# Nanobody design against a Bacillaceae glyoxalase/fosfomycin resistance/dioxygenase domain-containing protein

Target sequence: MNILKVYTPVFIRNNQLEESIAFYEQLLGERSDLRFSYHEAGMEIATVSSILLVAGPEGSIAPVKEMKLALLVDSLNEWKEELVKKGATILSEPQEVPTGYNMFVRHPDGSLVEYIEWVNEKVAAINLIRDE

Starting nanobody, numbered sequentially along the chain: QVQLQESGGGLVQAGGSLRLSCAASGSSVRLGFLTWYRQAPGKQREWVATMFIGVLTGYASSVEGRFTLSRDNAKNTVYLQMNSLKPEDTAVYYCNLYSKGQDYWGQGTQVTVSS

The predicted pose of the binder on its target:
Amino acid sequence: MNILKVYTPVFIRNNQLEESIAFYEQLLGERSDLRFSYHEAGMEIATVSSILLVAGPEGSIAPVKEMKLALLVDSLNEWKEELVKKGATILSEPQEVPTGYNMFVRHPDGSLVEYIEWVNEKVAAINLIRDE
Amino acid sequence: QVQLQESGGGLVQAGGSLRLSCAASGSSVRLGFLTWYRQAPGKQREWVATMFIGVLTGYASSVEGRFTLSRDNAKNTVYLQMNSLKPEDTAVYYCNLYSKGQDYWGQGTQVTVSS
Repeated sequence: MNILKVYTPVFIRNNQLEESIAFYEQLLGERSDLRFSYHEAGMEIATVSSILLVAGPEGSIAPVKEMKLALLVDSLNEWKEELVKKGATILSEPQEVPTGYNMFVRHPDGSLVEYIEWVNEKVAAINLIRDE
Repeated sequence: QVQLQESGGGLVQAGGSLRLSCAASGSSVRLGFLTWYRQAPGKQREWVATMFIGVLTGYASSVEGRFTLSRDNAKNTVYLQMNSLKPEDTAVYYCNLYSKGQDYWGQGTQVTVSS
């Protein structure tokens, strides 16, 4: 049971996404490695190194704007069990997202954290469509 | 089939309170984004407040501190408690549920705040 990557979320409006990707690519010296639309929420998601850019309408962003971390993990179900034992609150059951599954967790310190499990085939499909 | 029913609108004096209800059938209010919008005559629809996954909330700056979302899971209903109402809050209020790729709207409930 492992944490595979730690993301710092950055919330912006949809029309800021291209500029923000370019800014973080230049700042961090890395190209964006994942980009997709989360159509259900009107959100667009991009990663640059450890930055998770979340662009969306104010109404989609506002409930999650206080999110402190997003953690890419190997198994949501194993982490869910462990987090409950450690005193965290599971705010949502694992739900399907374009990259695989996610859940929202309140850590004992009050932090809002997204836990993400990728499904390799889904992530590969996103990158293939993007490169076309 | 998902259906949404708003209720609780009416006429109220400035400084007063109303509680709007959005009752859902055919889907859980906990599975997505439940959002209140409002539209005054001659104006664009305006976002008011959102409840995500039944627990996370966000509010427009014009209503923050005055409006509060809550829910009753047994009734599959989300409430918008509106306090310290102002004439500029006068509008038709709509609830929207966005879940599993689908966008569902209620018919709206009129809120009128007299000065």

All structures and effects on binding here are a computer model's estimates, and none has been measured.

## CDR2 and the surface around the target's Pro63 and Leu91

The first mutant has isoleucine in place of Leu56, a CDR2 residue that rests on the target's Pro63 and Leu112. The replacement sharply reduces predicted affinity, and the starting sequence remains the working design. No reliable bound arrangement emerges. Isoleucine is as hydrophobic as leucine but branches closer to the backbone, so shape probably matters here.

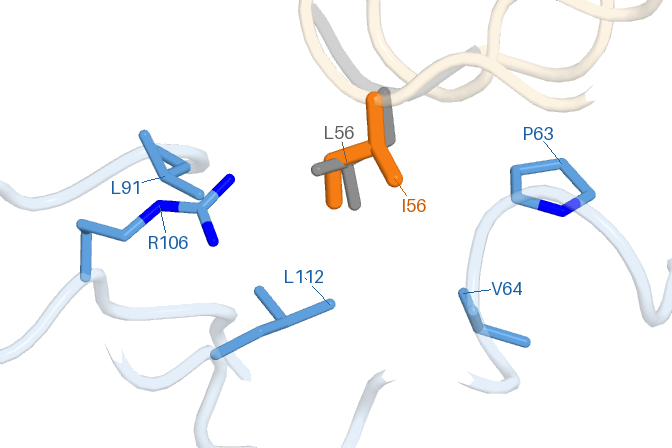
Isoleucine in place of Leu56, with the old side chain gray, the new one orange, and target residues including Pro63 and Leu112 blue. These views use one predicted model apiece and draw its polar contacts as dashes; the text follows the consensus of the predictions, so the two can differ.

Thr50 in CDR2 hydrogen-bonds to the backbone of the target's Gly59 and lies against Pro63. As for leucine in its place, the binder is predicted to end up binding far worse. The model cannot place this mutant with confidence. Leucine is bulkier and has no hydroxyl for the hydrogen bond, and either difference could be responsible.

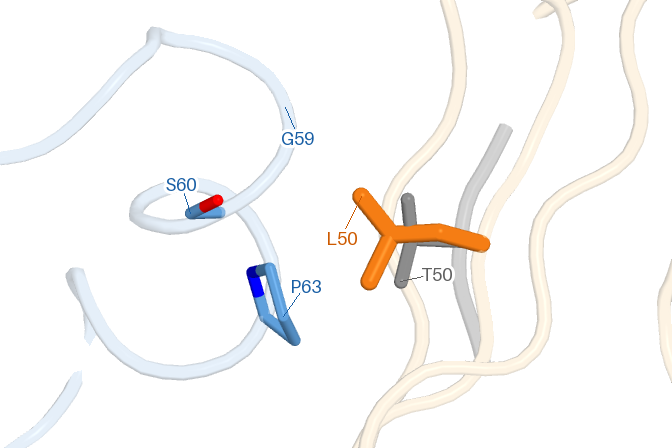
Leucine in place of Thr50, beside the target's Gly59, Ser60 and Pro63.

Next comes histidine in place of Val55, a CDR2 residue that only grazes the target's Leu91. Taken alone, this mutant may well bind less tightly than the working design, according to the prediction. His55 packs against Leu91, and their backbones form a hydrogen bond. Elsewhere, the binder's Phe33 trades the target's Ser60 for Glu40, its Leu56 leaves Pro63, and its Tyr98 loses a hydrogen bond to the His39 backbone. The local gain may come at the cost of shifting the rest of the binder.

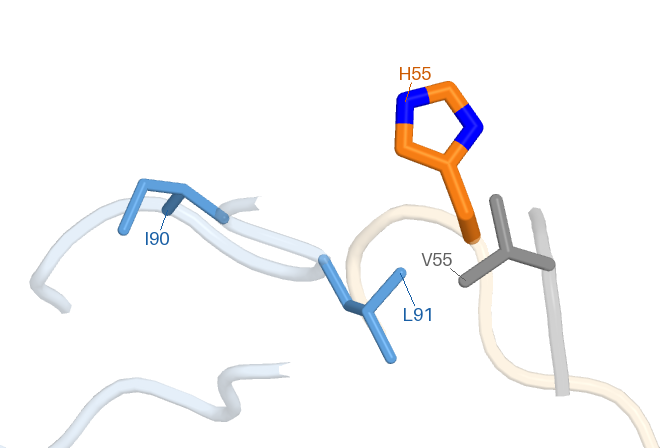
Histidine in place of Val55, near the target's Ile90 and Leu91.

## CDR3, CDR2 and CDR1 in and around the contact area

Gln102 in CDR3 makes no lasting contact with the target. Glycine in its place is predicted to favor binding, and this mutant becomes the working design. Gly102 makes no lasting contact either, and the binder's Tyr98 loses its hydrogen bond to the backbone of the target's Glu40. The contacts do not explain the gain, though glycine may let the loop settle differently.

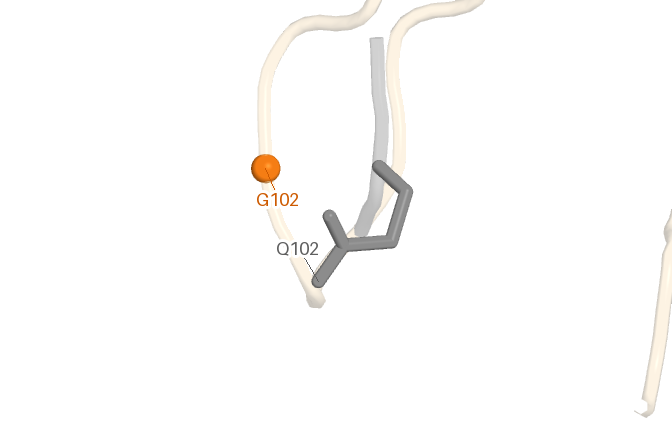
Glycine in place of Gln102, with no target residue near enough to be drawn.

The binder is next changed by valine in place of Leu56, which now touches the target's Phe104 as well as Pro63 and Leu112. What follows for predicted binding is severe impairment. As with isoleucine, no dependable complex is found. Valine also branches near the backbone and is shorter than leucine, so it probably cannot fill the same hydrophobic space.

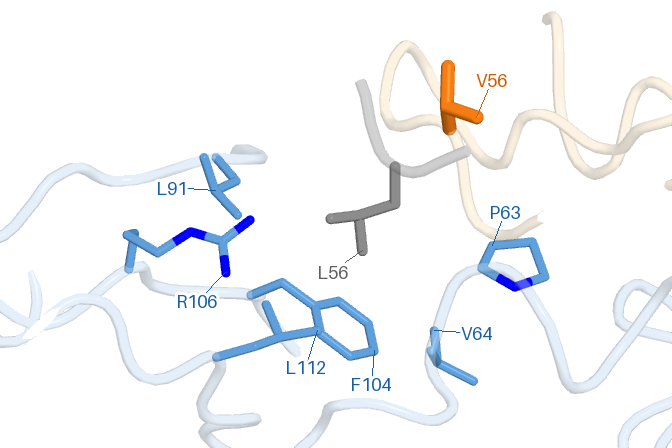
Valine in place of Leu56, laid onto the working design's pose among target residues including Pro63, Phe104 and Leu112.

Arg30 in CDR1 brushes the target's Gln95. On the matter of threonine in its place, predicted binding is essentially unaffected, and the working design stays as it is. Thr30 has no persistent partner on the target. The binder's Lys100 gains packing against the target's Glu96 and a hydrogen bond to its backbone, without a net benefit.

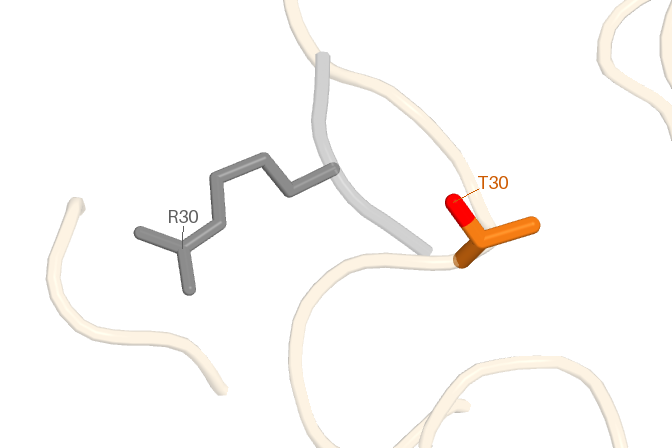
Threonine in place of Arg30, with the old binder laid onto the new pose and no target residue close enough to show.

Another mutant puts histidine in place of Arg30, the same residue at the edge of the target's Gln95. The replacement is neutral with respect to predicted affinity and is not kept. His30 also makes no sustained contact, which suggests that this position contributes little.

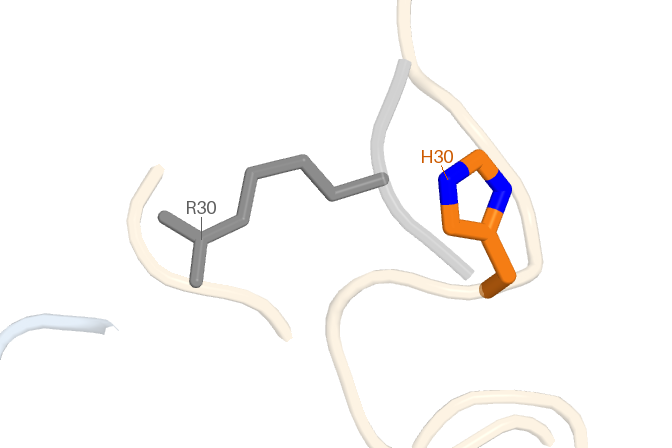
Histidine in place of Arg30, with the old binder laid onto the new pose and no target residue in range.

Ile53 in CDR2 sits against the target's Ser92 and Phe104. With valine in its place, the binder is expected to bind about as well as before, so isoleucine stays. Val53 keeps both contacts and adds Gln95, while the binder's Phe33 picks up the target's Glu40. The missing methyl group seems dispensable.

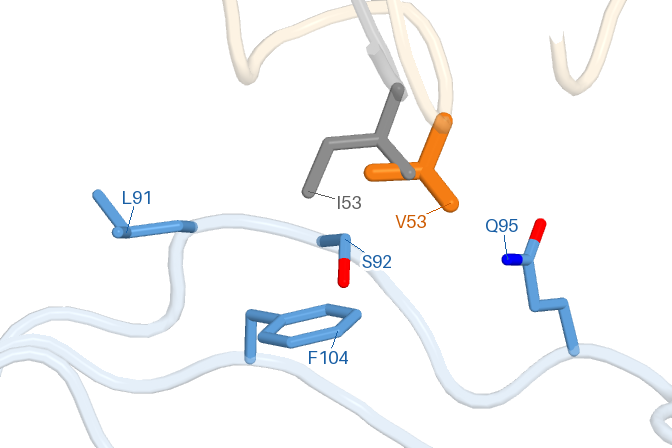
Valine in place of Ile53, with the target's Leu91, Ser92, Gln95 and Phe104.

## The target's helical stretches at Ala41 and Ser60

Phe33 in CDR1 packs against the target's Ala41 and Ser60. By prediction, a mutant with tyrosine in its place may well bind as tightly as the working design, which is retained. Tyr33 touches the same residues, and its added hydroxyl apparently finds no useful partner.

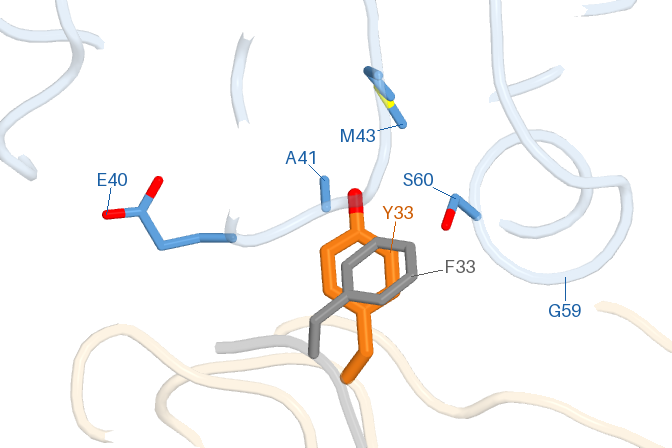
Tyrosine in place of Phe33, near target residues including Glu40, Ala41 and Ser60.

The binder's Gly58, in CDR2, makes only glancing contact with the target's Ala62 and Pro63. Arginine in its place strongly disfavors binding in the model and is dropped. Arg58 packs on both residues and hydrogen-bonds to the Ala62 backbone, but the binder's Leu56 loses Pro63. The long side chain may push CDR2 out of position, much as is suspected for His55.

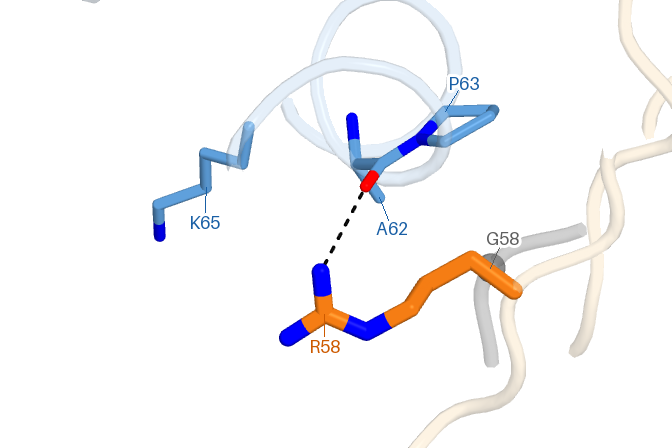
Arginine in place of Gly58, beside the target's Ala62, Pro63 and Lys65.

The next change is glutamine in place of Phe33, whose ring lies against the target's Ala41 and Ser60. Predicted binding is enhanced, and the mutant becomes the working design. Gln33 keeps both contacts and adds a hydrogen bond to Ser60. The binder's Phe52 also reaches Ala41, while its Ile53 leaves the target's Ser92. A flexible amide can probably pair with this polar spot in a way that neither aromatic side chain does.

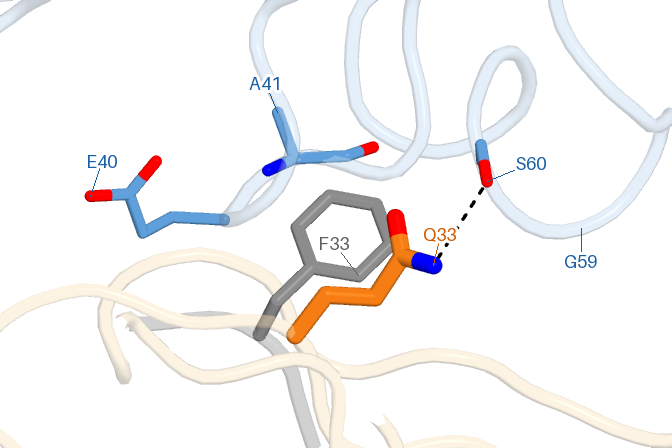
Glutamine in place of Phe33, with the target's Glu40, Ala41, Gly59 and Ser60.

Tyr98 in CDR3 now rests on the target's Glu40 and Gly42. With leucine in its place, computed binding improves, and the replacement joins the working design. Leu98 touches only Glu40, and the binder's Phe52 gains the target's Tyr38. Tyrosine's earlier backbone hydrogen bonds are already absent by this stage, so a smaller side chain may give up little and sit more easily against the helix.

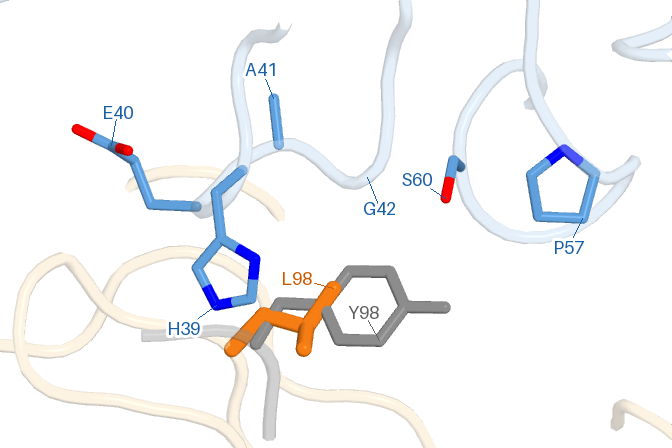
Leucine in place of Tyr98, near target residues including His39, Glu40, Ala41 and Gly42.

## CDR2 along the target's Pro63 and Phe104

Thr57 in CDR2 skims the target's Ala62 and Pro63. Phenylalanine in its place is neutral for predicted affinity and is not adopted. Phe57 touches the same residues just as lightly, so the ring probably points away from the interface.

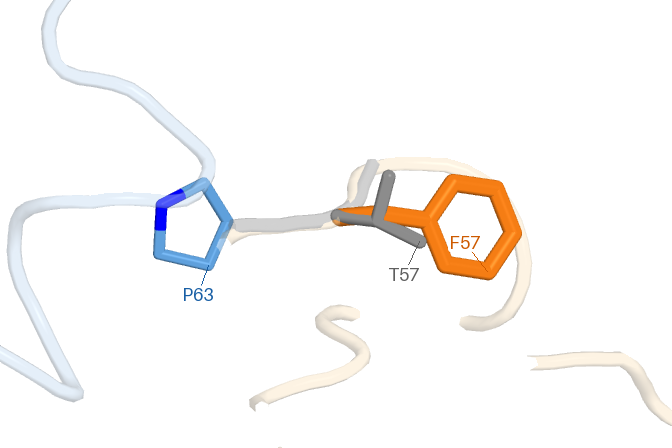
Phenylalanine in place of Thr57, beside the target's Pro63.

The binder's Ile53 now packs only against the target's Phe104. As for threonine in its place, the binder ends up with about the same predicted binding, and the working design is unchanged. Thr53 loses Phe104 and merely brushes Ser92 and Gln95. That polar rim of the target may accommodate a hydroxyl readily.

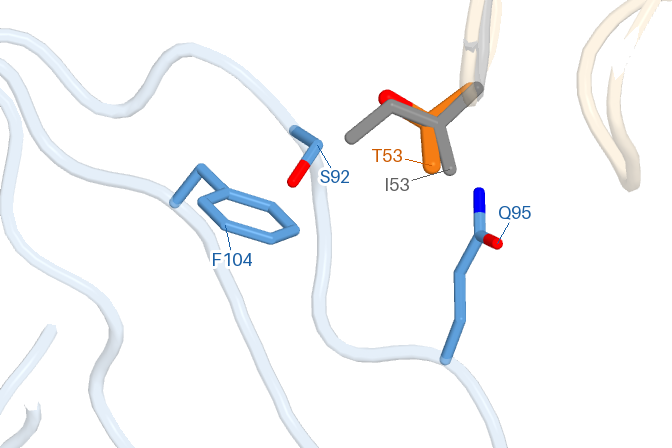
Threonine in place of Ile53, with the target's Ser92, Gln95 and Phe104.

The next mutant carries glutamate in place of Leu56, which contacts the target's Pro63, Phe104 and Leu112. The prediction is that it may well bind far less tightly than the working design, so leucine stays. Glu56 retains only Pro63. The binder's Phe52 loses the target's Tyr38, and its Ile53 moves from Phe104 to Gln95. A carboxylate is costly to bury among nonpolar residues. Together with the isoleucine and valine mutants, this suggests that the site needs both leucine's hydrophobicity and its shape.

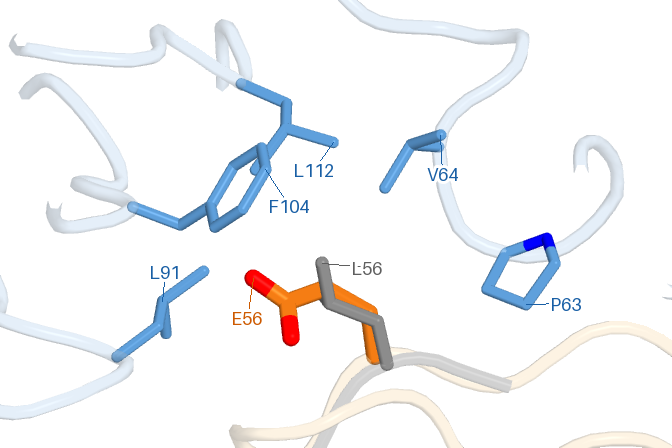
Glutamate in place of Leu56, among the target's Pro63, Val64, Leu91, Phe104 and Leu112.

Valine in place of Ile53 is tried again, now alongside Gln33 and Leu98, where the isoleucine touches only the target's Phe104. It has a neutral influence on modelled binding and is not carried forward. Val53 packs against Ser92 and Gln95 instead. As with threonine, the Phe104 contact from this position appears expendable.

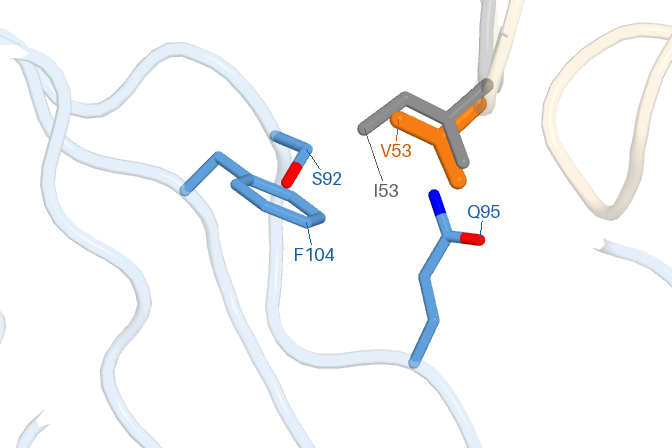
Valine in place of Ile53 in the updated design, near the target's Ser92, Gln95 and Phe104.

## CDR3 beside the target's Glu40

The binder is changed by asparagine in place of Ser99, a CDR3 residue in faint contact with the target's His39 and Glu40. No net effect on binding is predicted, and serine stays. Asn99 just grazes Glu40, and the binder's Phe52 loses the target's Tyr38. Since that loss costs little here, the Tyr38 contact is unlikely to explain the Leu98 gain by itself.

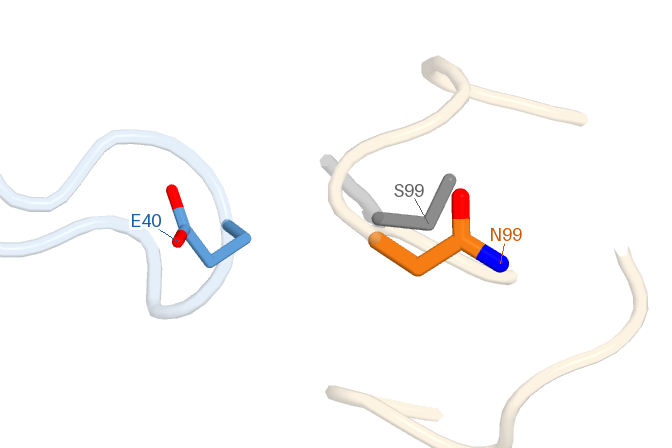
Asparagine in place of Ser99, beside the target's Glu40.

## The resulting complex

The best design combines glutamine in place of Phe33, leucine in place of Tyr98 and glycine in place of Gln102. It is predicted to bind far better than the starting nanobody, with a confidently modelled interface.

Its sequence is: QVQLQESGGGLVQAGGSLRLSCAASGSSVRLGQLTWYRQAPGKQREWVATMFIGVLTGYASSVEGRFTLSRDNAKNTVYLQMNSLKPEDTAVYYCNLLSKGGDYWGQGTQVTVSS

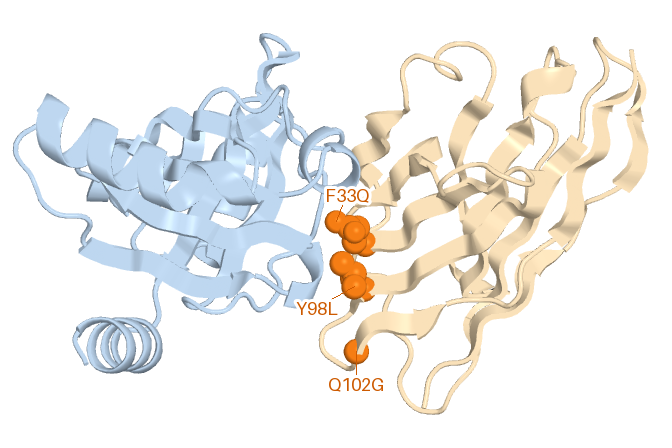
The whole complex, with the target pale blue, the binder pale orange and the side chains that differ from the start as orange spheres.

## What this target wants from a binder

The predictions favor a closely fitted CDR2 over the target's hydrophobic patch. Binder position 56 prefers leucine, packed against Pro63, Phe104 and Leu112, over a beta-branched or acidic side chain. Position 50 prefers threonine, which hydrogen-bonds to the target's Gly59 backbone, over leucine. The binder's Phe52 spans the target's Tyr38, Ala41, Pro63, Val64 and Phe104, its framework Trp47 covers Glu58, Gly59 and Ala62, and its Lys100 forms a salt bridge with Glu96. Those three binder residues are never replaced, so their importance is inferred from contacts alone.

Beside the target's helices, the predictions favor glutamine over an aromatic ring at binder position 33, where it hydrogen-bonds to Ser60 and the Ala41 backbone in the best design. They favor leucine over tyrosine at 98, against the target's Glu40, and glycine at 102 for reasons the contacts do not reveal.

Binder positions 30, 53, 57 and 99 tolerate the replacements tried. Histidine at 55 and arginine at 58 are best avoided: each adds a hydrogen bond, yet each separates the binder's Leu56 from the target's Pro63 and lowers predicted binding.